A histidine near the start of a helix marks this site on a DUF3144 domain-containing protein from Asticcacaulis. Glutamates and isoleucines follow it along the helix, and a tyrosine-bearing segment lies nearby. The binder is a nanobody, numbered sequentially along its chain. All structures and binding effects here are predictions, and experiments might show otherwise.

Target: MAELTDHRFNELMIEHIELANGHLKEANAGQAGAALMHAAARFNAFVSSTQFVGGRVMLQSKDAHIDHYVNLYRQYLEGHYEEYAQNFAEYGRPNLGIPK

Starting nanobody: QVQLVESGGGVVQAGGSLRLSCAASGSGFRLKDMAWYRQAPGNVRRLVAAISSSGSTTNYEDSVRGRFTISRDNAENTVSLQMNSLKPEDTAIYYCNVHYTEKGSPNLKRSWGQGTQVTVSS

The predicted pose of the binder on its target:
């Protein structure tokens, strides 16, 4: 299967964000983010499982596969975190309620 | 929300040219990637061309490469598609697609135009 273009990949990403934003009608931002992260972990474990012929060999590779997903998430989060910081005034602070 | 207005569609003879344009309007937004899609009768909507926020990277469907050119004007918040050497197979509704960020709710968002018809007669 051909690799997605950056634009098509971003379309997929935005669809997930839209779903998470919809959850803000009933949950706070932390809860919506946690649900999204949990779903990603579940799906990533599925993707890893497709690369093995059995559970024993899958367990032998556990640390490598977990490290791969954690490093990838770190890279994504670092980029987005820096973007929010660098554009802080323009993006504005969402009014998600009264902080402590 | 970003509003999109497409223009430039119409009926043209095979071998002819058209230029589609899409202007984004609204308040407190910054455009990111922009793209043109098309949907022929009975088919799914397919990517035709995409252009990055800076304009430095473009992608094209194989069937239009060399004939179509996507460009953007960040000062006017517009994306254009120059379509040359048009063929009857290019007949479709063409849709503008933009990704953007918005002040006060900085999640990455998208918007679609209502579409503009391009008909290429033989």
């Amino acid at each position: 299967m051909a690799e997605l273009t950056d634009h098509r990949f971003n379309e997929l990403m935005i669809e997930h964000i839209e779903l998470a934003n919809g959850h803000l009608k009933e949950a706070n931002a932390g809860q919506a983010g946690a649900a999204l992260m949990h779903a990603a972990a579940r799906f990533n474990a599925f993707v890893s499982s497709t690369q093995f012929v059995g559970g024993r060999v899958m367990l032998q590779s556990k640390d490598a596969h977990i490290d791969h997903y954690v490093n990838l998430y770190r890279q994504y989060l670092e980029g987005h975190y820096e973007e929010y910081a660098q554009n802080f005034a323009e993006y504005g602070r969402p009014n998600l309620g009264i902080p402590k | 929300q970003v509003q999109l207005v497409e223009s430039g569609g119409g009926v043209v003879q095979a071998g002819g040219s058209l230029r589609l344009s899409c202007a984004a309007s609204g308040s407190g937004f910054r455009l990111k990637d922009m793209a043109w899609y098309r949907q022929a009768p009975g088919n799914v909507r397919r990517l035709v061309a995409a252009i990055s926020s800076s304009g430095s990277t473009t992608n094209y469907e194989d069937s239009v490469r060399g004939r179509f050119t996507i460009s953007r004007d960040n000062a006017e918040n517009t994306v254009s598609l120059q379509m040359n050497s048009l063929k009857p197979e290019d007949t479709a509704i063409y849709y503008c697609n933009v990704h953007y960020t918005e002040k006060g709710s900085p999640n990455l968002k998208r918007s679609w135009g209502q579409g503009t018809q391009v008909t290429v007669s033989s």

Initially, the nanobody's Ala35, Tyr37, Ala50, Asn97 and His99 surround that histidine, target His7. Its CDR1 loop forms salt bridges with target Glu83 and Glu90, while CDR3 reaches from the helix to target Tyr91. All mutations are in the nanobody.

The first mutant changes lysine 32 to tyrosine, threonine 101 to isoleucine, proline 106 to phenylalanine and asparagine 107 to tyrosine. It ranks lower than the start, which is retained. No reliable complex emerges, but losing the Lys32 salt bridge to target Glu83 and the Asn107 hydrogen bond to target Asn21 may contribute.

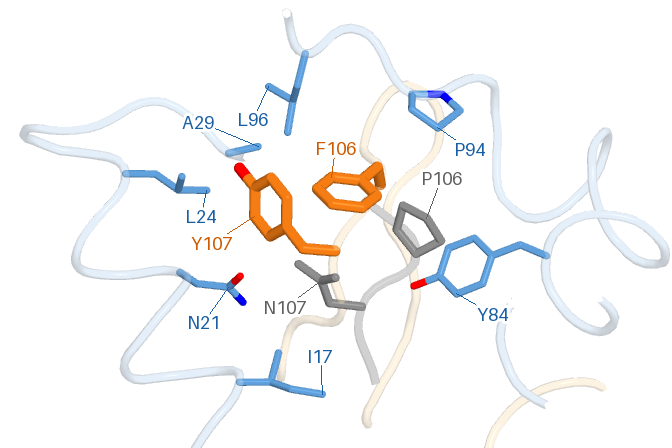
Asparagine 107 to tyrosine and proline 106 to phenylalanine near target Asn21 and Tyr84, with old side chains gray, new ones orange and target residues blue. Throughout, dashed lines are the polar contacts of just the one model drawn; the text goes by what most predictions agree on, which may be fewer bonds.

Changing histidine 99 to phenylalanine, threonine 101 to serine and leucine 108 to isoleucine is expected to give a far weaker binder, whose placement is uncertain. His99 normally lies against target His7, Asn10 and Ile14 and hydrogen-bonds to Glu11, a bond phenylalanine cannot make.

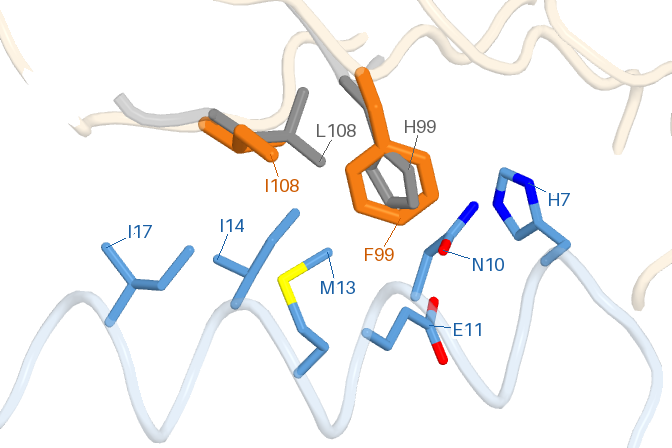
Histidine 99 to phenylalanine and leucine 108 to isoleucine, near target His7, Glu11 and Ile14.

The next mutant combines lysine 103 to arginine, proline 106 to tyrosine, asparagine 107 to glycine and leucine 108 to methionine. It ranks higher and becomes the best design so far. Where lysine only grazed the target, Arg103 hydrogen-bonds to the backbone of its Ala89 and Glu90. Tyr106 trades proline's contacts with target Tyr84 and Tyr91 for a nonpolar patch of Leu24, Ala29 and Pro94. The backbones of Tyr106 and Gly107 bond to target Asn21 and Tyr84 respectively, and Met108 touches target Met13 as well as Ile14. The loop seems to fit better, though no single mutation can be credited.

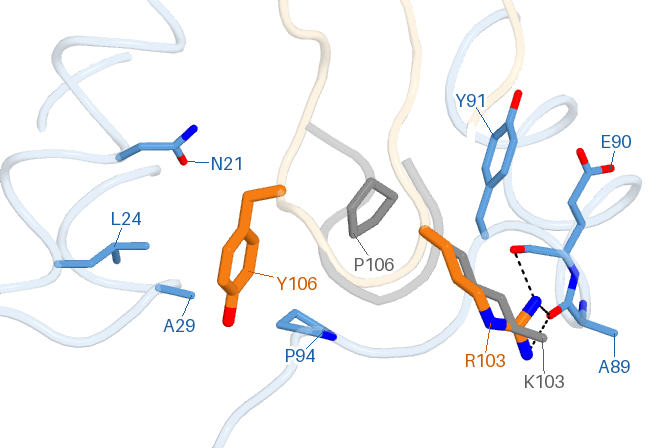
Proline 106 to tyrosine and lysine 103 to arginine near target Leu24, Glu90 and Pro94, with the old binder overlaid on the new pose.

With arginine 30 to tyrosine, aspartate 33 to asparagine, threonine 101 to proline and glutamate 102 to serine, the design ranks far lower. Its binding geometry is unresolved. Tyrosine cannot replace the Arg30 salt bridge to target Glu90, and proline may distort the loop beside target Tyr91.

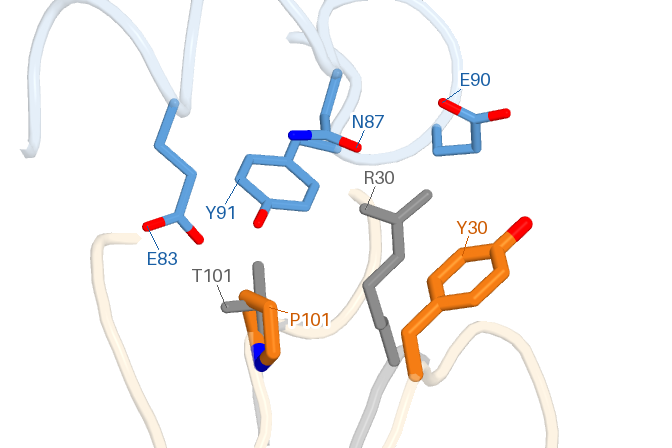
Arginine 30 to tyrosine and threonine 101 to proline, near target Asn87, Glu90 and Tyr91.

A mutant carrying alanine 35 to leucine, asparagine 59 to glutamine and asparagine 97 to histidine is expected to be a weaker binder. Gln59 gains a hydrogen bond to target Thr5, and His97 bonds to target Glu11 instead of His7. Leu35 still touches target His7, but the nanobody's Tyr37 loses its hold there, suggesting that the larger side chains crowd the histidine.

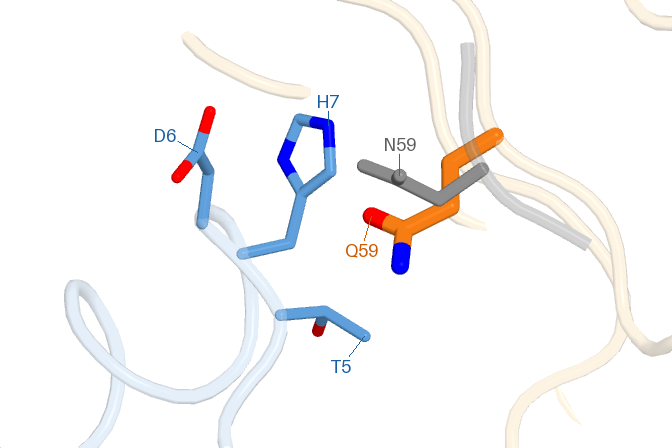
Asparagine 59 to glutamine, beside target Thr5, Asp6 and His7.

Together, phenylalanine 29 to leucine, arginine 30 to isoleucine, glycine 107 to leucine and arginine 110 to lysine rank lower. Ile30 gives up the salt bridge to target Glu90, and Leu107 the backbone bond to target Tyr84. Arginine's broad charged group at 110 reaches target Glu11, Glu15 and Glu18, whereas lysine pairs only with Glu15. New hydrogen bonds elsewhere apparently do not compensate.

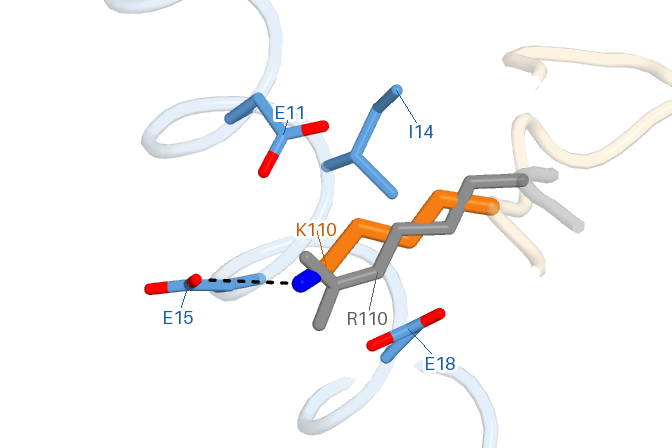
Arginine 110 to lysine, near target Glu11, Ile14, Glu15 and Glu18.

Mutating aspartate 33 to glycine, serine 53 to alanine and serine 56 to glycine is expected to give a stronger binder, and all three are carried forward. Position 33 loses its hydrogen bond to target Asn10, while the other two make no lasting contact before or after. The nanobody's Asn97 and His99 gain bonds to target Glu11 and His7 respectively, as its Tyr37 loses bonds to target His7 and Arg8. Removing aspartate may let this region resettle, but the contacts do not clearly explain the gain.

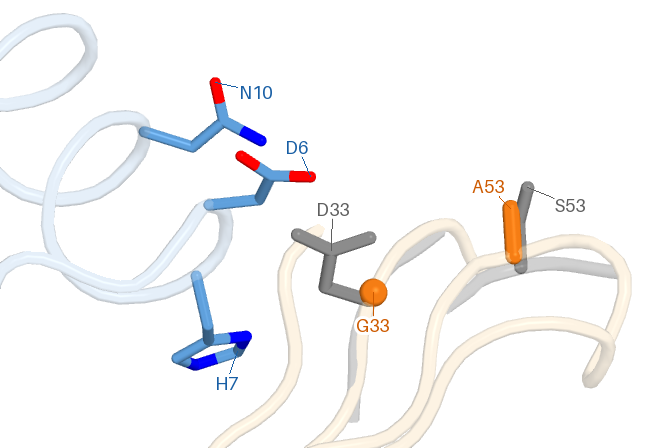
Aspartate 33 to glycine and serine 53 to alanine, near target Asp6, His7 and Asn10.

Next come alanine 50 to serine, arginine 103 to tyrosine, glycine 104 to tyrosine and arginine 110 to tyrosine. This mutant ranks far lower and cannot be placed reliably. It removes the charge facing the target's glutamates and adds bulk where the Gly104 backbone bonds to target Tyr91, either of which could be costly.

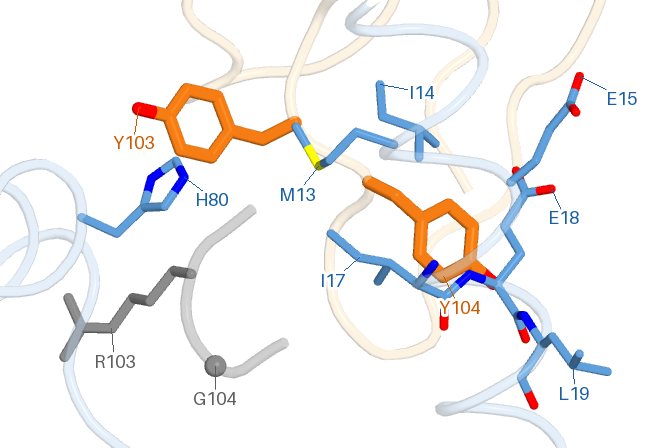
Arginine 103 to tyrosine and glycine 104 to tyrosine, overlaid on the earlier pose, with target Ile14, Ile17 and Glu18.

Lysine 109 to leucine, alone, is expected to make a far weaker binder, with no dependable docking arrangement. Lys109 only brushes target Ile14, so its contacts do not explain the result. It may instead support the loop's shape.

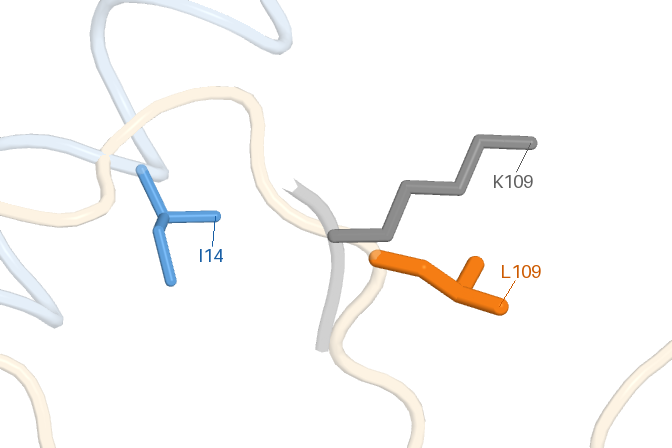
Lysine 109 to leucine, overlaid on the earlier pose, with target Ile14.

Another single mutation, phenylalanine 29 to arginine, ranks lower. Phe29 has no persistent target contact, and arginine scarcely reaches target Glu90. The ring may serve to organize CDR1 from within.

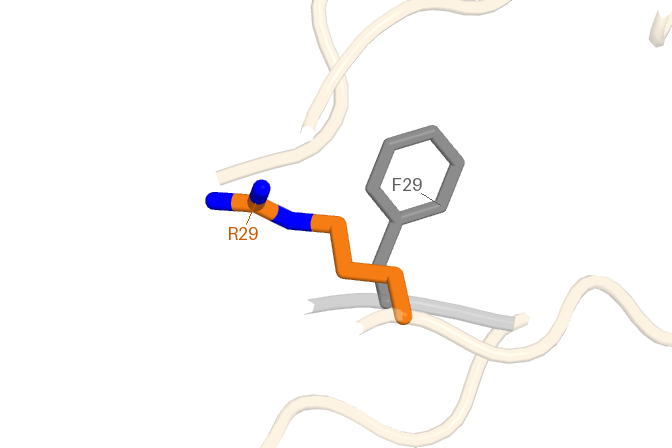
Phenylalanine 29 to arginine, with no target residue close enough to draw.

Combining arginine 30 to lysine, methionine 34 to glycine and methionine 108 to glycine ranks far lower and leaves the complex uncertain. Lysine keeps the charge but may not reproduce arginine's bonds to target Asn87 and Glu90. Gly108 has no side chain to cover target Met13 and Ile14, and losing Met34 may loosen the nanobody's core.

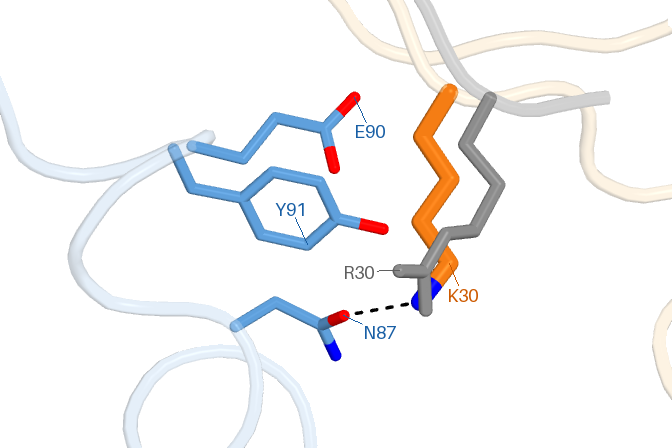
Arginine 30 to lysine, near target Asn87, Glu90 and Tyr91.

The mutant with glycine 33 to proline, alanine 50 to glycine, glycine 104 to threonine and serine 105 to threonine is expected to be a far weaker binder. Its contacts cannot be assigned with confidence. Possible costs include removing the Ala50 methyl from target His7 and putting a branched residue beside target Tyr91.

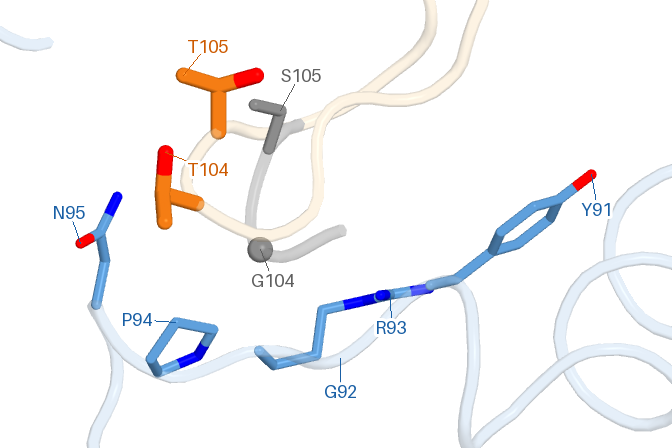
Glycine 104 to threonine and serine 105 to threonine, near target Tyr91, Gly92 and Pro94.

After phenylalanine 29 to tryptophan, arginine 30 to serine, glycine 104 to proline and arginine 110 to lysine, the design ranks far lower. Pro104, which has no backbone amide hydrogen, rests against target Arg93 and Pro94 without glycine's bond to Tyr91. Ser30 offers target Glu90 a hydrogen bond in place of a salt bridge, Lys110 again pairs only with target Glu15, and His99 loses its bond to target Glu11.

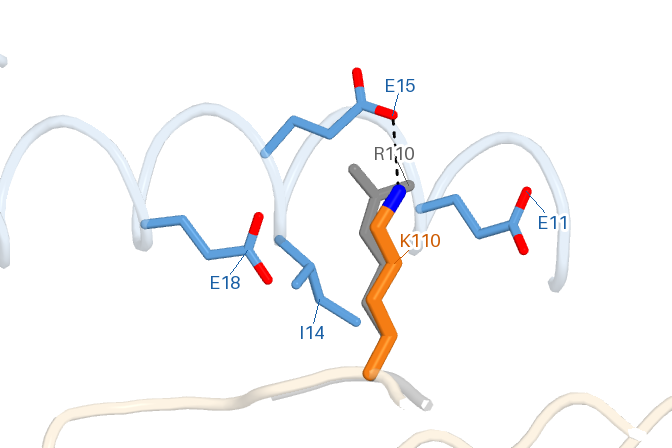
Arginine 110 to lysine, beside target Glu11, Ile14, Glu15 and Glu18.

Threonine 101 to isoleucine, now by itself, ranks higher and joins the best design so far. Both residues lie against target Tyr91, but swapping a hydroxyl for more hydrocarbon probably suits the aromatic ring better. The first mutant also carried this mutation, which shows how a group can conceal a useful member.

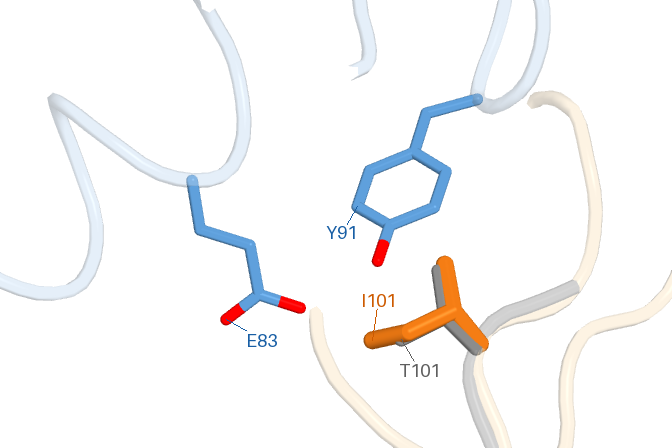
Threonine 101 to isoleucine, near target Glu83 and Tyr91.

With only glycine 104 to valine, the nanobody is expected to be a far weaker binder, and no convincing complex forms. Tyrosine, threonine and proline at this position all came with other mutations, but valine isolates the effect. Glycine's small size and flexibility probably allow the close backbone pairing with target Tyr91.

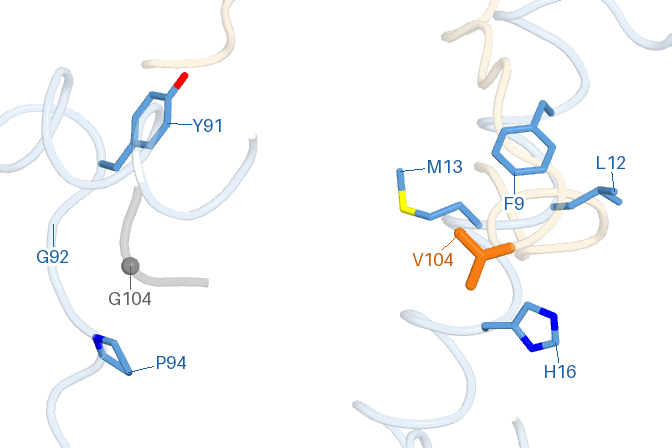
Glycine 104 to valine, overlaid on the earlier pose, with target Met13, Tyr91 and Pro94.

Histidine 99 to phenylalanine, arginine 103 to lysine, tyrosine 106 to phenylalanine and arginine 110 to serine together rank far lower. Phe106 preserves tyrosine's contacts, while Phe99 keeps the packing but loses the bonds to target His7 and Glu11. Lys103 no longer bonds to the target backbone, and Ser110 forms no salt bridges. Packing alone thus appears insufficient here.

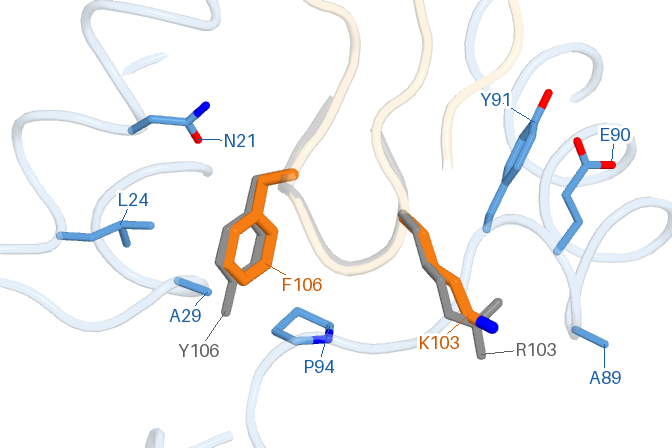
Tyrosine 106 to phenylalanine and arginine 103 to lysine, near target Leu24, Glu90 and Pro94.

The best design overall carries Gly33, Ala53, Gly56, Ile101, Arg103, Tyr106, Gly107 and Met108. It has a confidently modelled interface and is expected to be a far stronger binder than the start.

Final nanobody: QVQLVESGGGVVQAGGSLRLSCAASGSGFRLKGMAWYRQAPGNVRRLVAAISASGGTTNYEDSVRGRFTISRDNAENTVSLQMNSLKPEDTAIYYCNVHYIERGSYGMKRSWGQGTQVTVSS

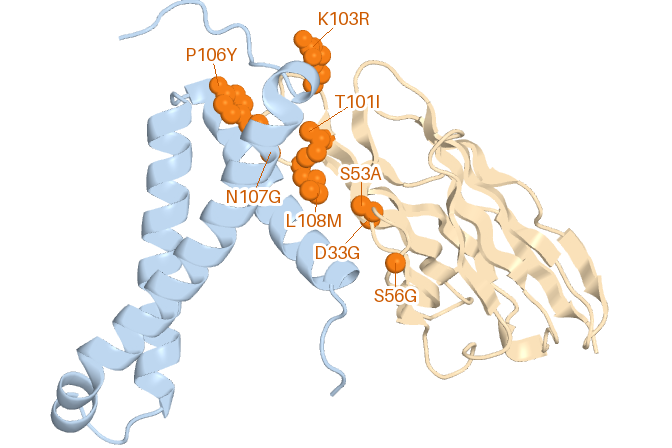
The whole complex, with the target pale blue, the nanobody pale orange and side chains that differ from the start as orange spheres.

The predictions favor a binder that surrounds target His7 with compact residues at 35 and 50, and supplies hydrogen bonds to target His7 and Glu11 from Asn97 and His99. They favor positive charge opposite the target's acids: Arg110 for Glu11, Glu15 and Glu18, Arg30 for Glu90, and Lys32 for Glu83. Nonpolar surface is preferred where Ile101 meets target Tyr91, Tyr106 meets the patch around target Leu24, and Met108 meets target Ile14. Arg103 and the backbones of Gly104 and Gly107 add hydrogen bonds along the loop.

The clearest things to avoid, each tested alone, are valine in place of Gly104, leucine in place of Lys109 and arginine in place of Phe29, although the latter two positions hardly meet the target. Grouped mutations also argue, less directly, against crowding target His7 or replacing the nanobody's Arg30, His99 and Arg110.